Side-chain substitutions in a minibinder against a putative endoribonuclease L-PSP

The starting design is a 92-residue minibinder that sets three helices against surface loops of its target, a putative endoribonuclease L-PSP from Actinomycetes. All structures and outcomes described here are computed predictions, and real binding may differ.

Target sequence: MGKDAVTTTEAPAPVAAYSQAVRKGNIVQVAGQVGIDAATGEIADGGVAGQTRQVFANLRAVLRAAGADLDDVVMMRVYLTDTAHFAEFNAVYNELVSEPYPARTTVYVGLPARLLVEIDALAVLDPR

Starting binder sequence: SKWDELREFLKGMTASEVRKVLKMNKKMAEIIIRELAAARAELEKSGGDRERSREIIAKIKLLQSRRKYLKKLIENKKAELKEKKARGEDNQ

The binder's second helix follows the target from Thr9 to Ala16, mostly through nonpolar side chains. Its third helix meets target Glu10 and the loop from Ala39 to Gly41, while its first reaches target Val15, Glu42 and the stretch from Pro112 to Arg114. Each candidate is made from the best design so far and compared with it.

The first candidate, M28F, replaces a second-helix methionine that rests against target Thr9 and Ala13. It ranks lower. The phenylalanine keeps both contacts and adds target Thr7, Pro14 and Gln20, but binder Asn25 loses its hydrogen bond to the Pro14 backbone. A rigid ring may fit here less well than a flexible chain, even though it touches more.

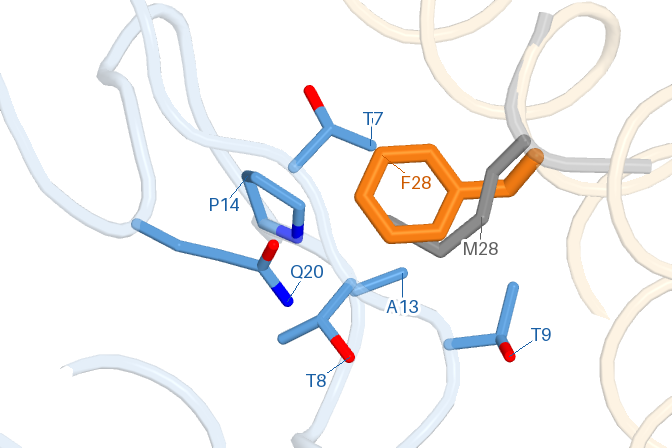
M28F beside target Thr9, Ala13, Pro14 and Gln20, with the old side chain in gray, the new one in orange and target residues in blue. In every panel, a dashed line is a polar contact in that particular model; some don't hold up in repeat predictions, and the text doesn't count them.

E5D shortens a first-helix glutamate that touches target Ala113 and forms a salt bridge with target Arg114. The ranking is about the same, and the substitution is not kept. Aspartate retains only the Ala113 contact, which suggests that the salt bridge contributes little.

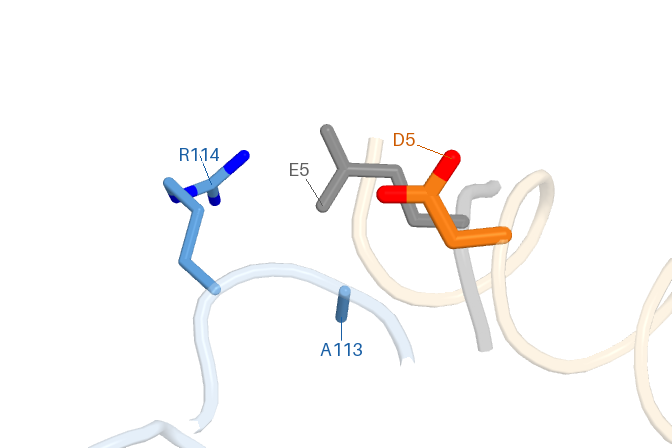
E5D with target Ala113 and Arg114.

On the third helix, Ser65 lies against target Ala39 and hydrogen-bonds to its backbone. The substitution S65Y is disfavored by the calculation. Tyrosine only grazes Ala39, and the binder also loses the Asn25 hydrogen bond and the salt bridge from its Lys2 to target Glu42. The large ring probably cannot reproduce serine's close approach to the backbone.

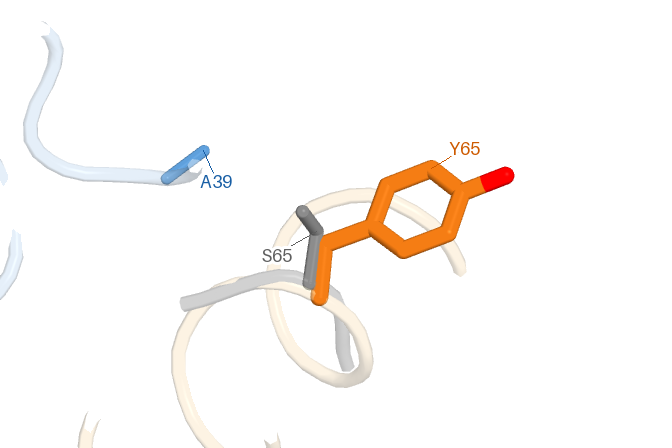
S65Y with target Ala39.

S65T keeps a hydroxyl at the same position beside target Ala39 and adds a methyl group. This candidate also ranks lower. Threonine still touches Ala39 but makes no hydrogen bond to it, and the bond from binder Asn25 is lost again. The placement of the hydroxyl appears to matter, beyond its mere presence.

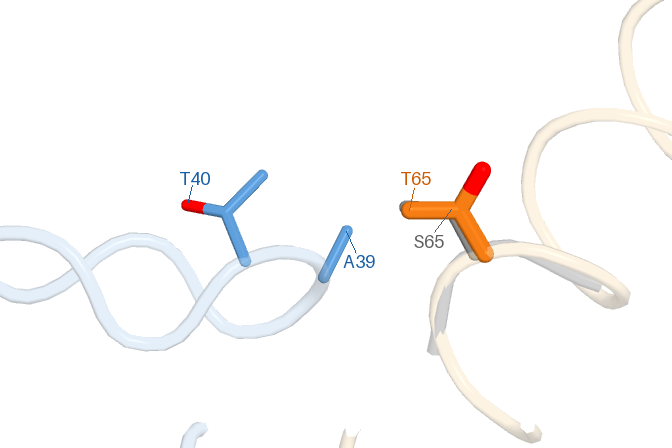
S65T with target Ala39 and Thr40.

I32M and R66D together change an isoleucine in contact with target Thr9 and an arginine lying against target Glu10 and Ala39. The pair ranks far lower, and the binder cannot be placed reliably. Aspartate near Glu10 could introduce charge repulsion, although neither substitution is tested alone.

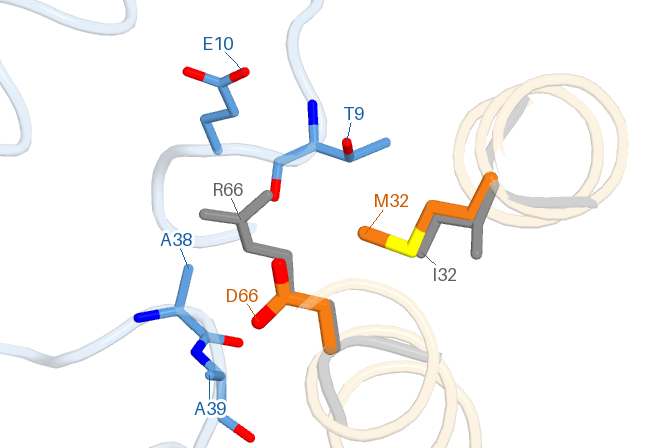
R66D and I32M laid onto the earlier design's pose, with target Thr9, Glu10, Ala38 and Ala39.

The next candidate combines M28V, at the contact with target Thr9 and Ala13, and R66Q, at the contact with target Glu10 and Ala39. The calculation strongly disfavors it and gives no dependable arrangement of the complex. Valine's shorter reach or the loss of positive charge near Glu10 could be responsible.

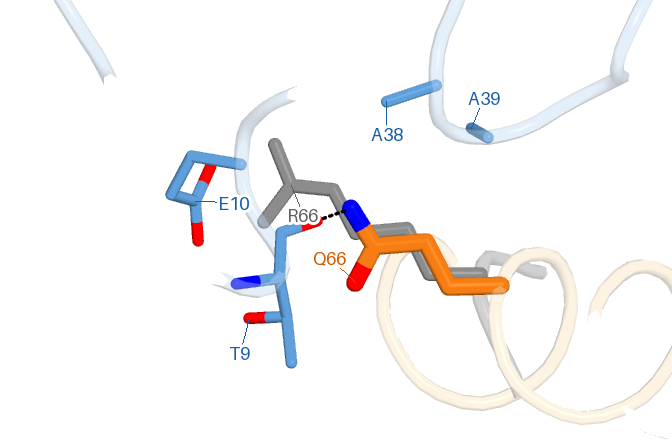
R66Q with target Thr9, Glu10, Ala38 and Ala39.

L73W enlarges a third-helix leucine that only brushes target Ala13. The result ranks lower. Tryptophan reaches target Val15 and binder Arg66 gains a hydrogen bond to the target Thr9 backbone, while binder Lys2 loses its salt bridge. Accommodating the ring may shift the binder at a cost that outweighs the new contacts.

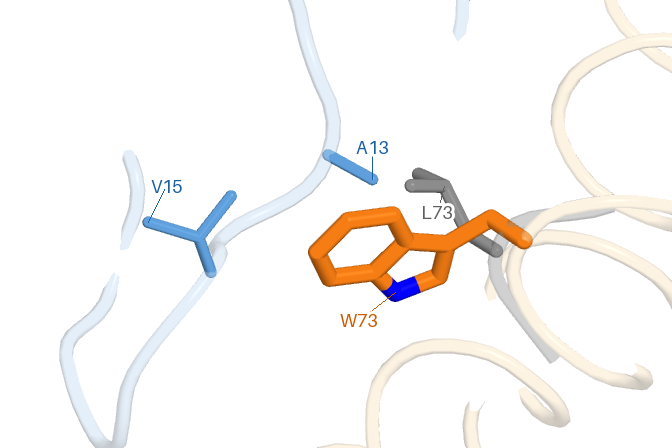
L73W with target Ala13 and Val15.

M28S shortens the methionine facing target Thr9 and Ala13, and its partner Y69L removes a ring that covers target Thr40 and Gly41. Together they rank far lower, leaving the binder's position uncertain. Both plausibly remove useful packing surface, but their effects cannot be separated.

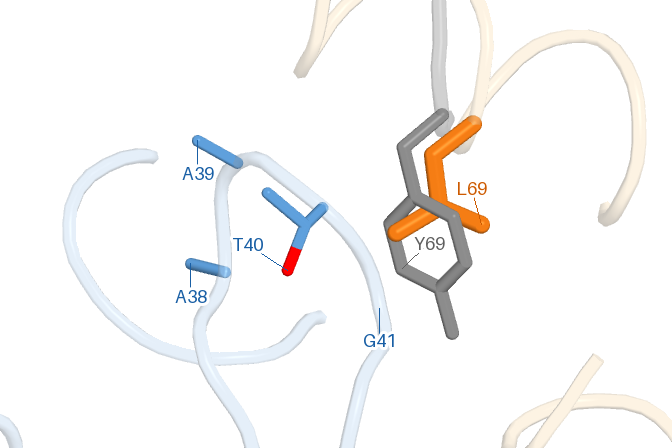
Y69L with the target loop from Ala38 to Gly41.

E35R reverses the charge of a second-helix glutamate that hydrogen-bonds to target Thr9, while L73Y replaces the leucine at the edge of target Ala13. This combination is heavily disfavored. No trustworthy complex emerges, so a lost hydrogen bond and added bulk at position 73 remain only possible causes.

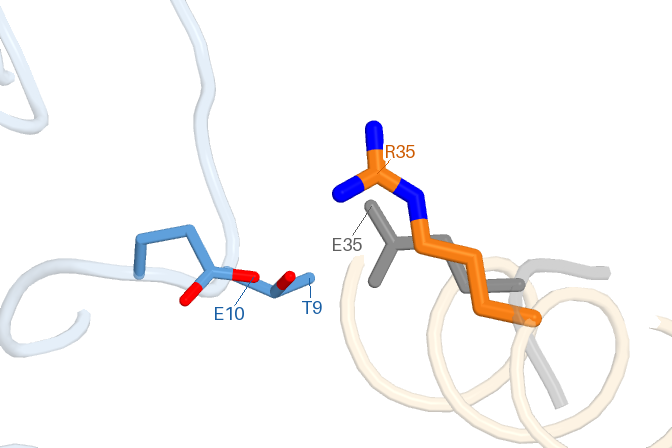
E35R with target Thr9 and Glu10.

M28K exchanges the methionine against target Thr9 and Ala13 for a similarly flexible but charged side chain. It ranks far lower, with no well-defined placement on the target. A likely reason is the cost of taking a charged group out of water into a site suited to nonpolar packing.

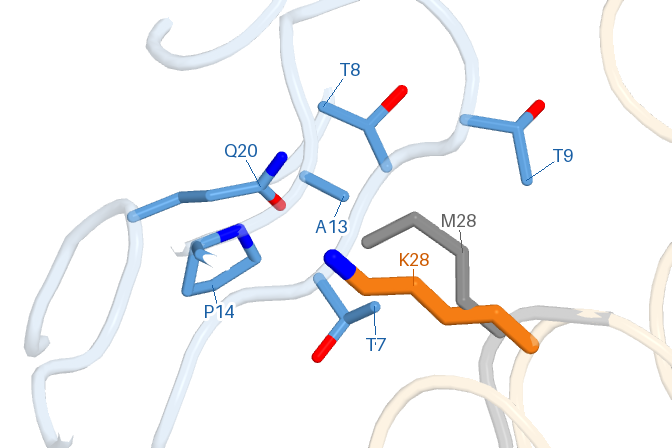
M28K laid onto the earlier design's pose, with target Thr9, Ala13, Pro14 and Gln20.

K2R and V21M come next. Binder Lys2 pairs with target Glu42 and lies near the like charge of target Arg114, while Val21, on the second helix, sits against target Val15 and Ala16. The calculation strongly disfavors the candidate. Its docking is too uncertain to interpret, and this pair by itself does not show which substitution is at fault.

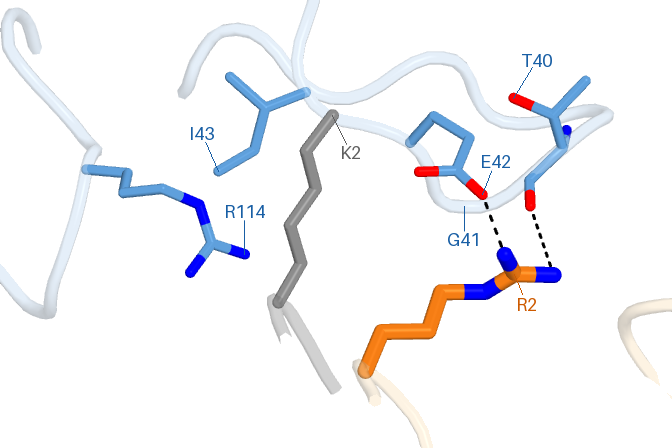
K2R with target Thr40, Gly41, Glu42 and Arg114.

M24Q puts a polar amide in place of a second-helix methionine that touches target Pro14. The ranking hardly moves, so the starting design remains the best design so far. Glutamine hydrogen-bonds to the backbone of target Tyr18. Elsewhere, binder Lys2 gains a hydrogen bond to the target Thr40 backbone and packing against Glu42, and binder Phe9 moves from target Pro112 to Val15. Gains and losses appear to balance.

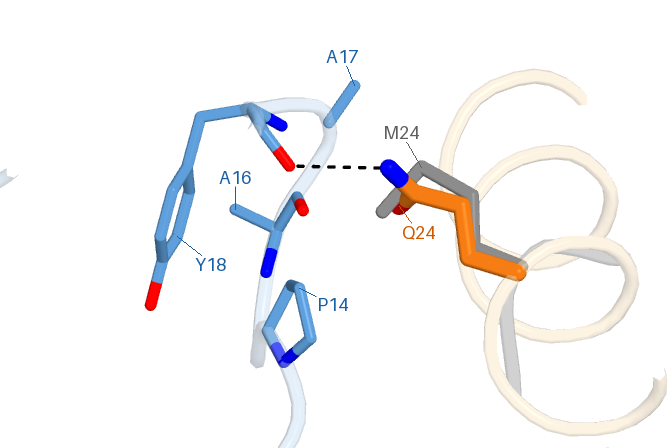
M24Q with target Pro14, Ala16, Ala17 and Tyr18.

K2R is then made alone, replacing the lysine paired with target Glu42. It ranks about level with the best design so far and is not carried forward. Arginine makes no lasting contact with the target, so the salt bridge seems dispensable.

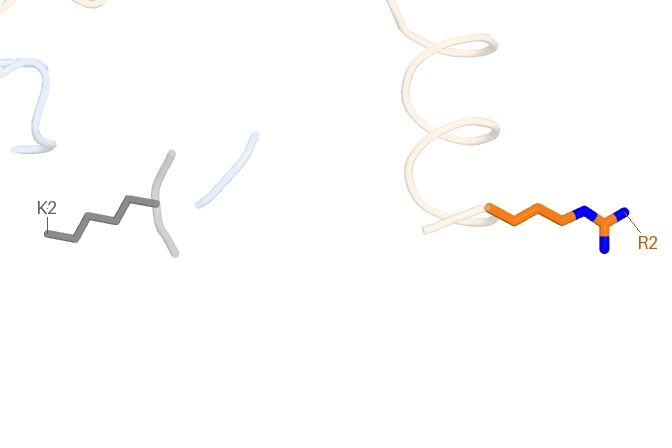
K2R with the old binder laid onto the new pose and no target residue close enough to draw.

V21M alone lengthens the side chain facing target Val15 and Ala16. This candidate ranks far lower and has no reliable bound arrangement. V21M is therefore enough to account for the result of its earlier pairing with K2R. The helix probably approaches the loop too closely here to admit a longer residue.

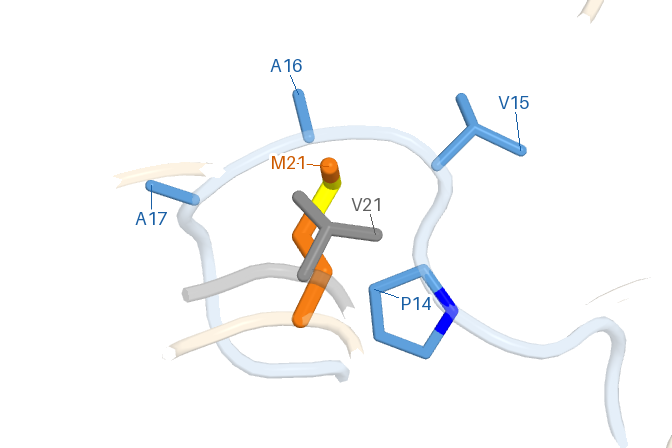
V21M with the target loop from Pro14 to Ala17.

E17Y and V21F place two rings on the second helix, where Glu17 skims target Ala16 and Ala17 and Val21 meets target Val15 and Ala16. The pair is strongly disfavored, and the geometry of the complex is unresolved. Crowding at position 21 would agree with the methionine result, though the tyrosine may contribute.

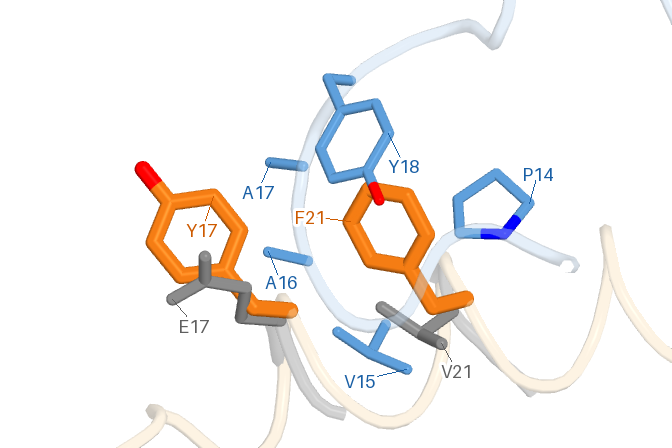
V21F and E17Y with the target loop from Pro14 to Tyr18.

M28Q and I32Y alter neighboring turns of the second helix, where both original residues touch target Thr9 and the methionine also meets target Ala13. The candidate ranks far lower, and the calculation finds no convincing placement for it. A polar amide at position 28 may suit the site poorly, as lysine seems to, or the tyrosine may crowd Thr9.

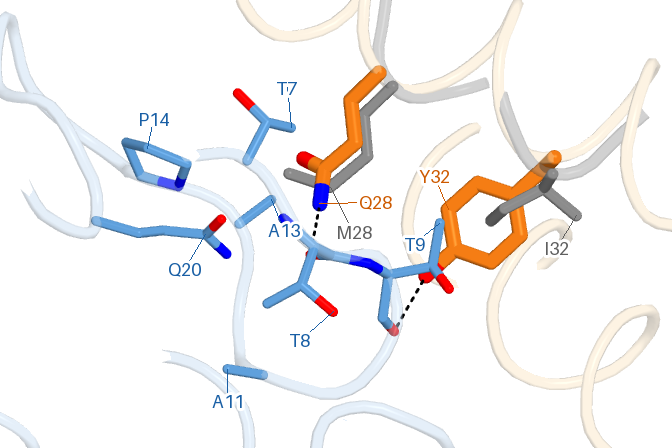
M28Q and I32Y with target Thr9, Ala13, Pro14 and Gln20.

L10W replaces a first-helix leucine resting on target Val15, and S65F replaces the serine bonded to the target Ala39 backbone. The candidate ranks lower. Tryptophan makes only glancing contact with Val15, and phenylalanine touches Ala39 without a hydrogen bond. Binder Lys2 and Phe9 rearrange as they do with M24Q. Loss of the serine's bond would fit both other substitutions at position 65, but an effect of L10W cannot be excluded.

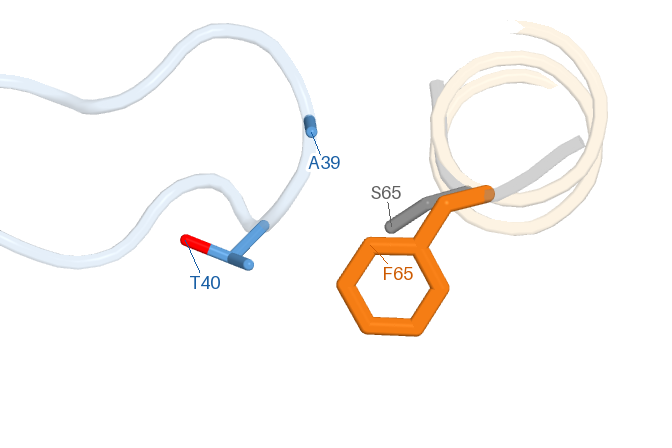
S65F with target Ala39 and Thr40.

I57R puts a charged side chain in place of a third-helix isoleucine that has no consistent contact with the target. It is favored by the calculation and becomes the best design so far. The arginine does not settle against the target either. Binder Lys2 gains a hydrogen bond to the target Thr40 backbone and packing against Glu42, and binder Phe9 trades target Pro112 for Val15. The same shifts occur in candidates that rank no higher, so the contacts do not explain the gain.

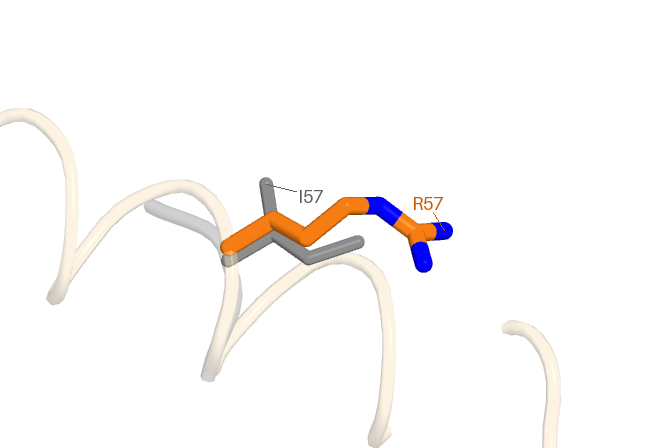
I57R with no target residue close enough to draw.

With Arg57 carried forward, I32L changes the branching of the side chain against target Thr9, and K77F replaces a third-helix lysine that does not regularly touch the target. This candidate ranks higher, and both substitutions are kept. Leucine preserves the Thr9 contact, and phenylalanine reaches target Val15. Binder Glu35 now also rests against target Thr9 and binder Lys2 against target Gly41, while binder Met24 leaves target Pro14. Added nonpolar cover for Val15 or a closer fit around Thr9 could explain the result, but neither substitution can be credited alone.

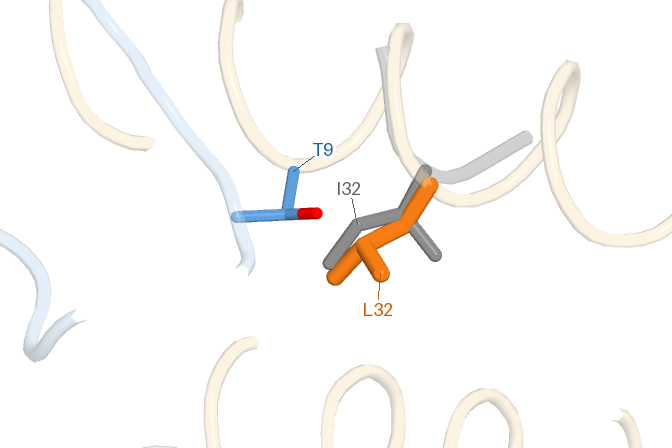
I32L with target Thr9.

The best design overall carries I32L, I57R and K77F. It ranks far higher than the starting design, and its interface is predicted with confidence.

Final binder sequence: SKWDELREFLKGMTASEVRKVLKMNKKMAEILIRELAAARAELEKSGGDRERSREIRAKIKLLQSRRKYLKKLIENFKAELKEKKARGEDNQ

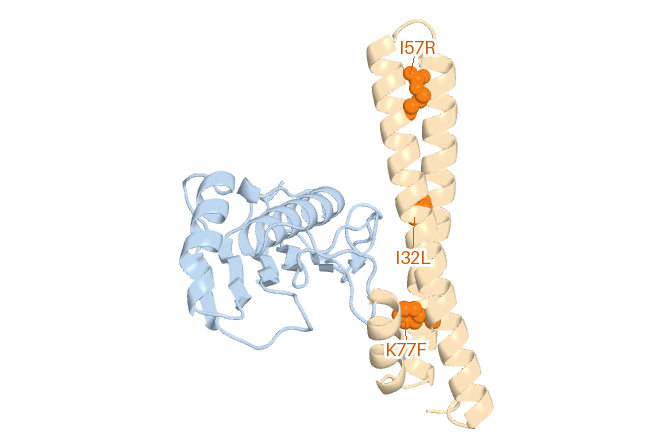
The whole final complex, with the target in pale blue, the binder in pale orange and the side chains that differ from the start as orange spheres.

For this target, the predictions favor closely fitted nonpolar side chains along the loop residues from Thr9 to Ala16. On the binder, these are a compact valine at position 21, a flexible methionine at 28, and Ile31 and Leu32 against target Thr9, with the rings of binder Phe9 and Phe77 on target Val15. Binder Glu35 and Glu17 flank this patch with hydrogen bonds to target Thr9 and the target Ala17 backbone, respectively. At the target loop from Ala39 to Gly41, the favored arrangement has binder Ser65 bonded to the backbone, Tyr69 covering the loop and Arg66 lying between target Ala39 and Glu10. The evidence for positions 17, 32, 35, 66, 69 and 77 comes only from paired substitutions, and positions 9 and 31 are untested.

The calculation disfavors a longer side chain at position 21, a ring or a positive charge at 28, anything tried in place of serine at 65, and a bulky ring at 73. The salt bridges from binder positions 2 and 5 appear to matter little, and extra contacts alone do not ensure a higher ranking.